The starting design is a 66-residue, three-helix minibinder that lies against a helical surface of its target, the lysozyme inhibitor LprI N-terminal domain-containing protein from Fluviispira (the sequence used may be one domain of it). All structures and binding effects described here are computed, not measured.

Target: MIKLIKMAIVITPILFVTNSFSQEMSMTERNQIEQDCNASNQRNMEILRAYGNRTVSAETLLQKCINSRIEISIFNSYNTIENTQELYSYTVSALENKLAELQNINTPESILEYKCLEKQKFAIEFATLANESFLKRALITANNLLRFNCDK

Starting design: MRFNYSDEEKKRRAIKLMKRLLRWIKNFDPESAERFEKIFKKIIYSGNGHISPESVEFFEFIIFYL

Predicted complex (target, then binder):
């Protein structure tokens, strides 16, 4: 019971993001993303396997590619900040403000959103230790979650 | 921006972040925390302390999966 509830909380932001993006995009755009991801999936699997990751399935990796491209497309539809350092400063400030706001509400929904955004803040912090490309990707996800709700 | 951290500083910050993440995961699922701790130790102790692209992609996968 508790373990299944925690798994549902962790999974929910992923399902919400995937479903929202699919509903807002045209069928033509979704088909093109799926075609592009299918075309690269074997190469991406080979790369992961070469680095020792033997547990990810081809289906999981394909869905991750599709979701990532959908997220990037939606972010590009509204974003005006091109400089990564500026985007970082804006995004961290927006996350901190939203987290503080949610702490004062104390409902089941606000608690779930708080944990969802806190997880993304961890992703951003790890990305700052890697490179600019990974950081921008984490910032894209964070801005989508702030704009379209970090789903329960 | 902090992209030019030394390798030593990156390792120190990664360990600190991993400890905070493990504490956060323990609130949700202690069984998952043990698995993630084993993976963290493999990345940090079997490598030379560098944060590789594979490690960053894996951390994104962990956050996604959580």
């Amino acid at each position: 019971m508790i373990k299944l509830i925690k798994m549902a909380i962790v999974i929910t932001p992923i399902l919400f993001v995937t479903n929202s993006f699919s509903q807002e995009m045209s069928m033509t755009e979704r088909n093109q993303i799926e075609q592009d991801c299918n075309a690269s999936n074997q190469r991406n699997m080979e790369i992961l396997r070469a680095y020792g990751n033997r547990t990810v399935s081809a289906e999981t990796l394909l869905q991750k590619c599709i979701n990532s491209r959908i997220e990037i497309s939606i972010f590009n539809s509204y974003n005006t900040i091109e400089n990564t350092q500026e985007l970082y400063s804006y995004t961290v400030s927006a996350l901190e403000n939203k987290l503080a706001e949610l702490q004062n509400i104390n409902t089941p929904e606000s608690i779930l959103e708080y944990k969802c955004l806190e997880k993304q803040k961890f992703a951003i912090e790890f990305a700052t230790l890697a490179n600019e490309s990974f950081l921008k990707r984490a910032l894209i996800t964070a801005n989508n979650l702030l704009r379209f709700n970090c789903d329960k | 921006m902090r992209f030019n951290y030394s390798d030593e500083e990156k390792k120190r910050r990664a360990i600190k972040l991993m400890k905070r993440l493990l504490r956060w995961i323990k609130n949700f699922d202690p069984e998952s925390a043990e698995r993630f701790e084993k993976i963290f130790k493999k990345i940090i102790y079997s490598g030379n302390g560098h944060i590789s692209p594979e490690s960053v992609e894996f951390f994104e996968f962990i956050i996604f999966y959580l």

Helix 1 makes most of the initial contacts. Binder L17, M18 and L21, with F59 from helix 3, gather around target F126. Binder R20 forms a salt bridge with target E125, and binder W24 lies across target K115, E118, K119 and F122. The binder's N-terminal loop reaches target Q85, Y88, L129 and L135.

The first design combines F28H in helix 1, where the phenylalanine rests on target K115, with I63L in helix 3, where the isoleucine has no stable contact. Predicted affinity is higher, and both edits are kept. In a shifted pose, H28 stays on K115, L63 meets target A123, and binder F3 and I43 reach target T128 and Y51, respectively. Leucine may fit beside the small alanine better than β-branched isoleucine, though neither edit is tested alone.

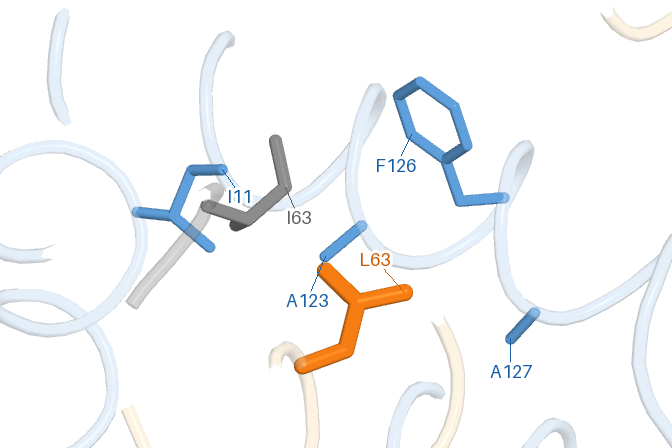
I63L near target I11, A123, F126 and A127, with the old side chain (overlaid on the new pose) gray, the new one orange and target residues blue. Dashes in these pictures mark polar contacts in a single prediction; the text goes by what most predictions agree on, which may be fewer bonds.

M1V shortens the N-terminal residue, which touches target Q85, and I39V trims a helix 2 residue with no regular partner. The prediction is essentially unchanged, so neither is adopted. V1 makes a backbone hydrogen bond to Q85 and touches target Y88, T128 and L135, while V39 meets target Y51. These added contacts bring no evident benefit.

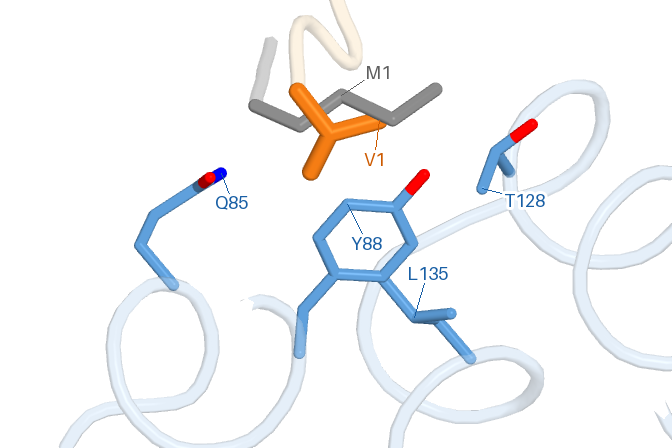
M1V among target Q85, Y88, T128 and L135.

H28Q replaces the histidine on target K115, and V56W enlarges a helix 3 valine that sits against target A130. This design comes out far behind the best design so far in the prediction. Q28 still touches K115 and W56 lies on target F126 and L129, but the binder moves, and its W24 leaves K115. Tryptophan may be too bulky here, although the loss of the ring at position 28 could also contribute.

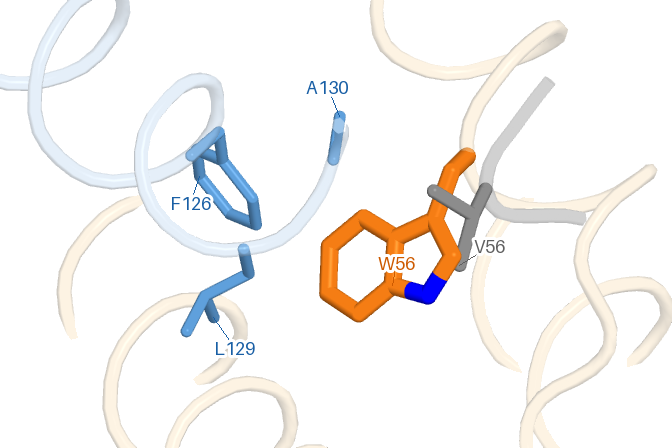
V56W beside target F126, L129 and A130.

The next design carries L17R, D29Y, I43V and F64Y. L17 lies against target F122, E125 and F126, I43 touches target Y51, and D29 and F64 have no lasting contacts. Predicted affinity is much lower. The binder cannot be placed reliably, so its new contacts are unknown. Burying a charged arginine against the target's phenylalanines is a plausible cause, but the edits cannot be separated.

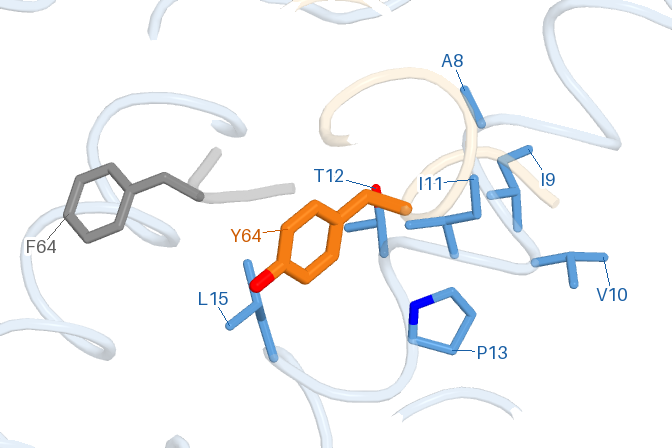
F64Y, overlaid on the earlier pose, near target residues including I9, V10, I11 and L15.

A14Y puts a large aromatic side chain in helix 1, where alanine only grazes target L129. The design comes out ahead in the prediction, and the edit is carried forward. Y14 packs against target F126 and L129, and binder V56 now also reaches F126. The ring probably fills space that alanine leaves open at the edge of this hydrophobic patch.

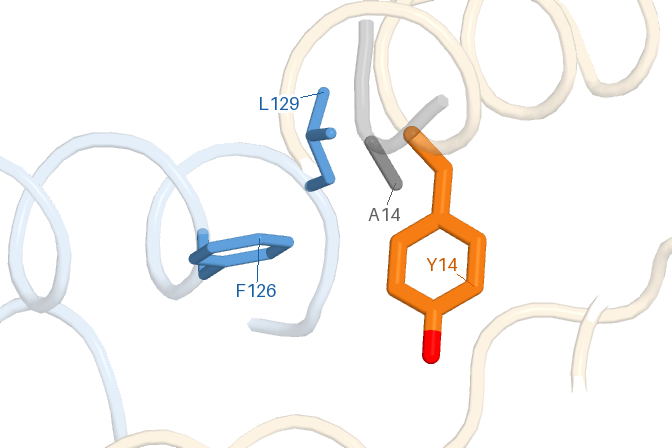
A14Y with target F126 and L129, the old binder overlaid on the new pose.

M1V is next paired with L21V. Here M1 only brushes target Q85 and E132, whereas L21 sits on target F122 and F126. Predicted affinity is lower. V1 again engages Q85, but V21 reaches only F122, the pose changes, and binder L63 leaves target A123. Since M1V was earlier part of a neutral pair, the shorter side chain at position 21 is the likelier cause.

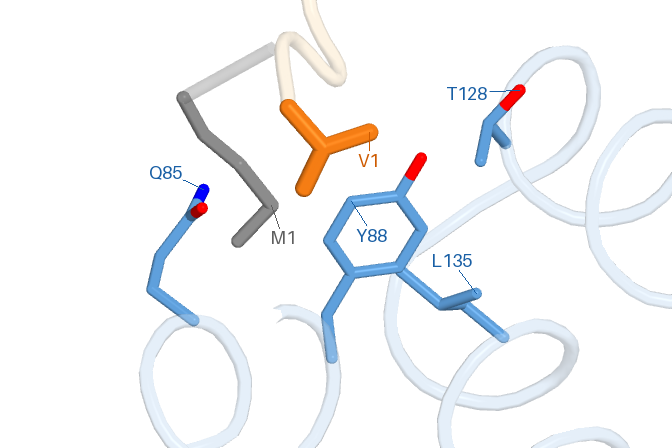
M1V with target Q85, Y88, T128 and L135, the old binder overlaid on the new pose.

P53K replaces a proline at the start of helix 3 that rests on target F134. In the prediction, it falls behind the best design so far. K53 finds no stable partner, and as the binder shifts, its Y14 loses target L129 and its L63 loses target F122. Proline's compact nonpolar ring probably suits the phenylalanine better than a flexible, charged lysine, and may also help start the helix.

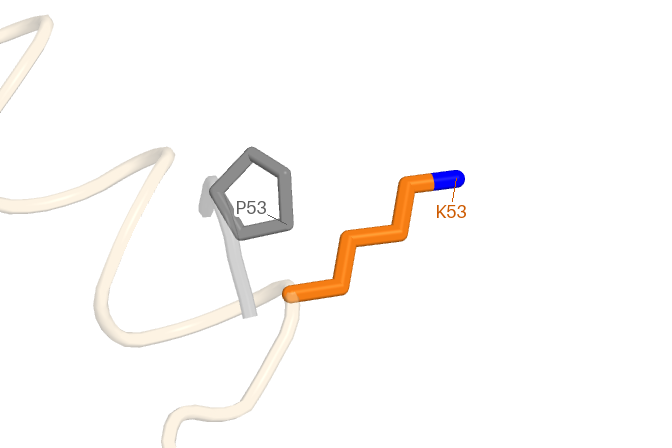
P53K, the old binder overlaid on the new pose, with no target residue close enough to draw.

R20P removes the helix 1 arginine that pairs with target E125, while F58M changes a helix 3 residue with no consistent contact at this stage. Predicted affinity is far lower, and no dependable pose emerges. Proline is the stronger suspect, because it cannot form the salt bridge and lacks the backbone NH needed within a helix.

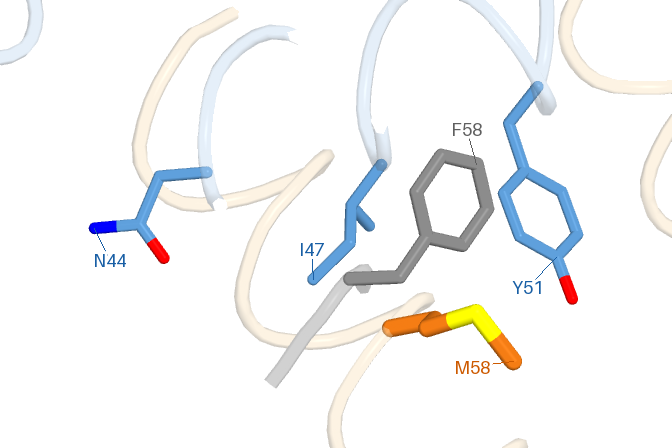
F58M near target N44, I47 and Y51.

Another design combines R35V, S52T, S55N and V56F. Of the old residues, only V56 steadily touches the target, at F126, A130 and F134. Predicted affinity is higher, and all four edits are kept. F56 lies against target F126, A127 and F134, and V35 in helix 2 meets target Y51, while T52 and N55 stay off the interface. Binder F36 gains target L48 and binder I51 gains target F126 and A130, though binder Y14 loses target L129. Broader nonpolar packing probably explains the gain, but no single edit can be credited.

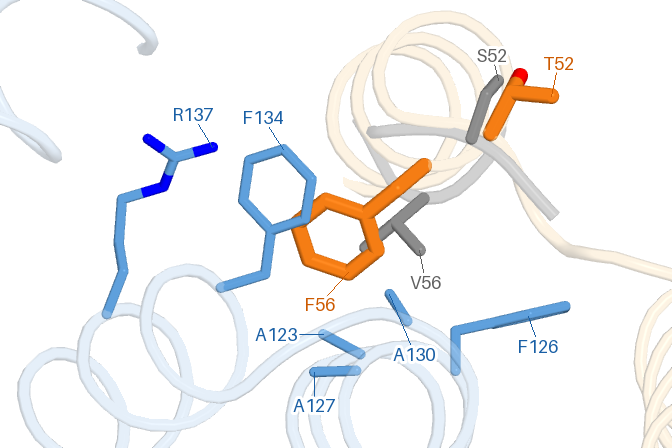
V56F and S52T, with target residues including F126, A127, A130 and F134.

H28K exchanges the histidine on target K115 for lysine. The design comes out behind in the prediction. K28 holds no contact, and binder W24 loses both K115 and its hydrogen bond to target E118. New hydrogen bonds from binder S32 to target N53 and T55 do not compensate. Repulsion between the lysines may loosen this end of helix 1.

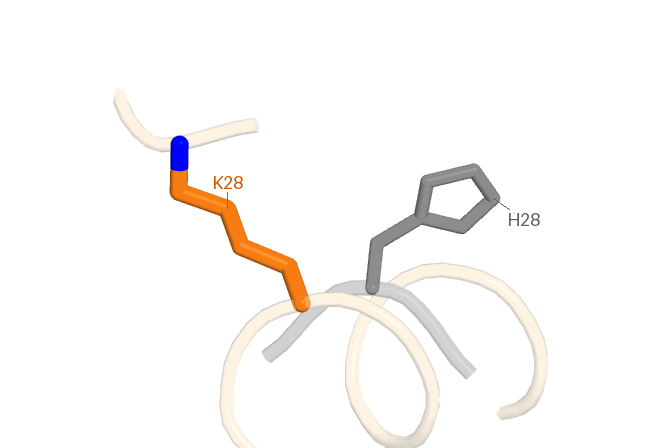
H28K, the old binder overlaid on the new pose, with no target residue in drawing range.

M1E, I51Q, F61Y and L66F are made together. M1 and L66 form backbone hydrogen bonds to target Q85 and K115, respectively. I51, in a loop, touches target F126, L129 and A130, and F61 in helix 3 nestles among target N41, N44, M45, L48 and L61. Predicted affinity is about level, and the edits are set aside. E1 and Q51 disengage, while Y61 hydrogen-bonds to N41 and F66 finds target V56 and L61. Gains and losses may cancel.

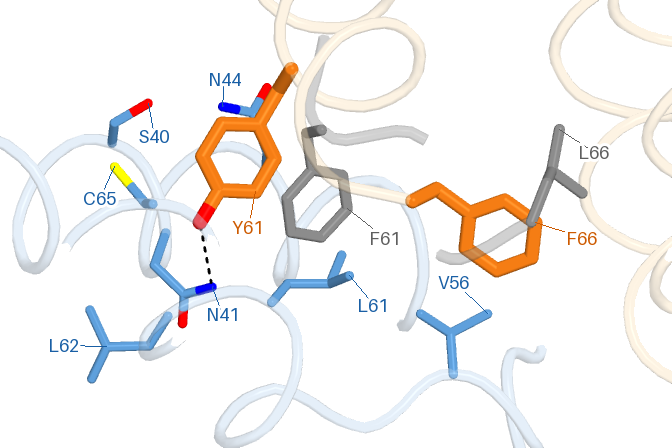
F61Y and L66F, with target residues including N41, N44, V56 and L61.

L21M substitutes an unbranched side chain for the leucine on target F122 and F126. Predicted affinity is lower. M21 touches both rings, so the contacts do not explain the drop. Leucine's branched, less flexible shape may simply fit more snugly.

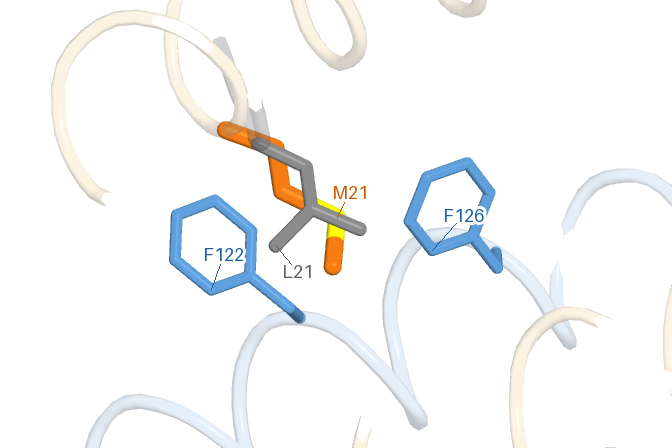
L21M against target F122 and F126.

F64Y adds a hydroxyl to a helix 3 residue that now lies on target K64 and C65, with a backbone hydrogen bond to the lysine. The prediction hardly moves, and F64 stays. Y64 keeps its packing on target K64 and hydrogen-bonds to target S68, but gives up C65 and the backbone bond, apparently an even trade.

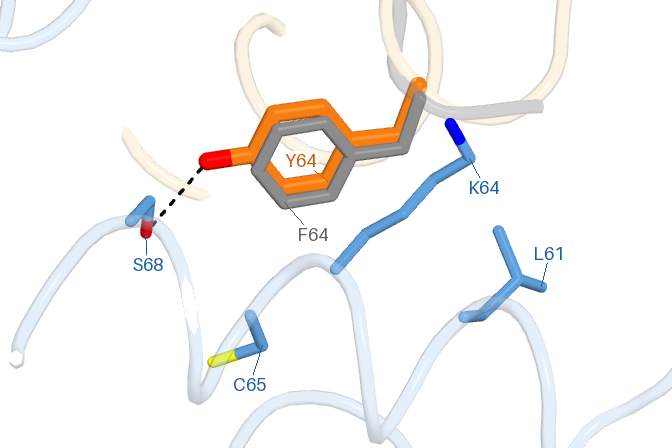
F64Y beside target L61, K64, C65 and S68.

F64Q replaces the same ring on target K64 and C65 with a polar amide. Predicted affinity is again comparable, and the edit is not kept. Q64 only skims the nearby surface, which suggests that the ring's packing contributes little.

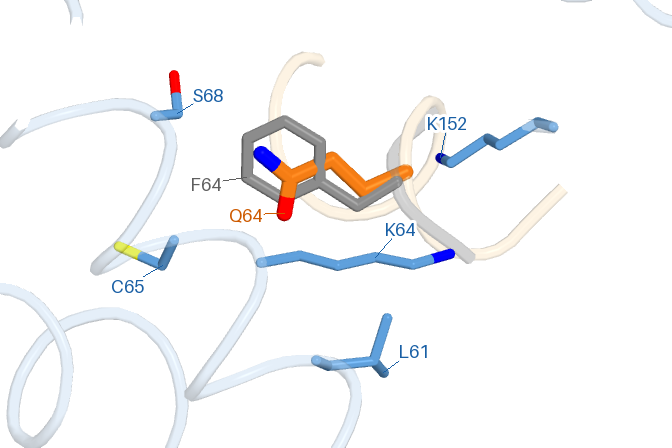
F64Q near target L61, K64, C65, S68 and K152.

F61Y and F64Y together alter the ring among target N41, N44, M45, L48 and L61 and the ring on target K64 and C65. The pair comes out behind the best design so far in the prediction. Y61 retains only N44 and L61, and binder F36 and I39 lose target L48 and I47, respectively. Because F64Y alone is neutral, F61Y or the combination is probably responsible. The hydroxyl may be costly without the hydrogen bond to target N41 that it makes in the earlier, neutral design.

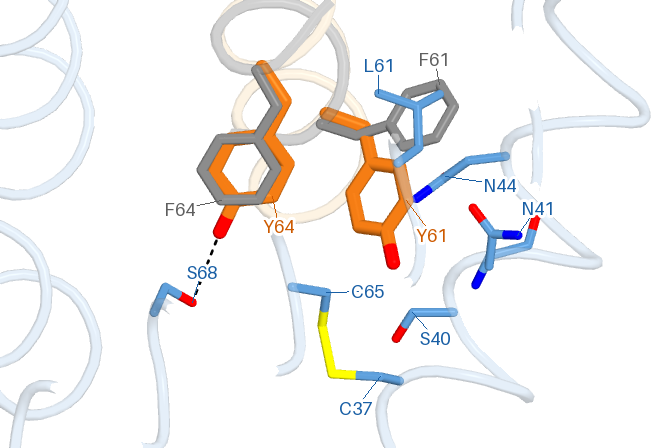
F61Y and F64Y, with target residues including N41, N44, L61 and C65.

R2K, K19R, L21I and F56L each preserve side-chain charge or nonpolar character. R2 touches target Q85, K19 has no regular partner, L21 sits on target F122 and F126, and F56 lies on target F126, A127 and F134. Predicted affinity is much lower. K2 leaves Q85, R19 remains unengaged, I21 loses F126, and L56 trades A127 for target A130. Poorer packing around F126 is a likely cause, since valine at position 21 loses the same contact, though the edits are not isolated.

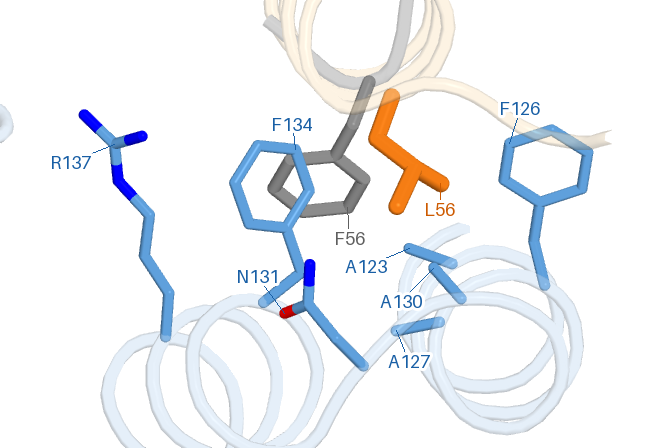
F56L with target residues including F126, A127, A130 and F134.

The best design overall carries A14Y, F28H, R35V, S52T, S55N, V56F and I63L. Its predicted affinity is far higher than that of the starting design, and its interface is modelled with confidence.

Final design: MRFNYSDEEKKRRYIKLMKRLLRWIKNHDPESAEVFEKIFKKIIYSGNGHITPENFEFFEFILFYL

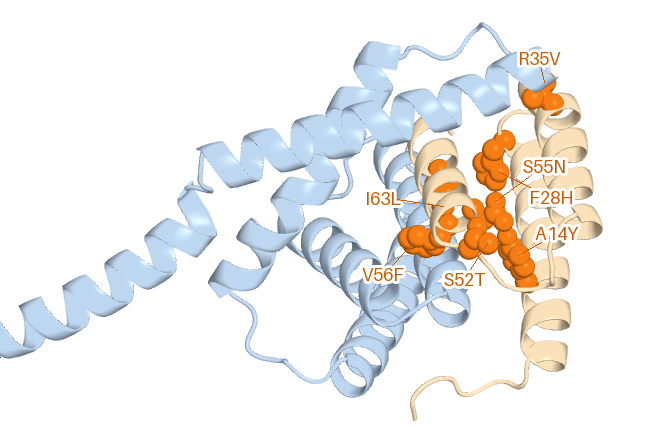
The final complex, with the target pale blue, the binder pale orange and side chains that differ from the start as orange spheres.

The predictions favor a binder that surrounds target F122 and F126 with well-fitted nonpolar side chains. The clearest evidence is for tyrosine at binder position 14 and leucine at 21, with proline at 53 against nearby target F134. Binder F56, L63 and V35 extend the packing toward target A127, A123 and Y51, respectively, though each is supported only in combination. Binder L17 and F61 also occupy nonpolar sites, while W24 and H28 cover target K115. Around this core, binder R20 pairs with target E125, binder E57 with target R43, and binder E60 with target R69 and R137. Binder positions 1 and 64 appear more tolerant of change.

The predictions disfavor lysine at binder positions 28 and 53 and methionine at 21. With less certainty, they also argue against β-branched residues at 21, charge at 17, proline at 20 and tryptophan at 56. Throughout, they appear to reward a close fit at the target's aromatic patch more than added contacts at its margins.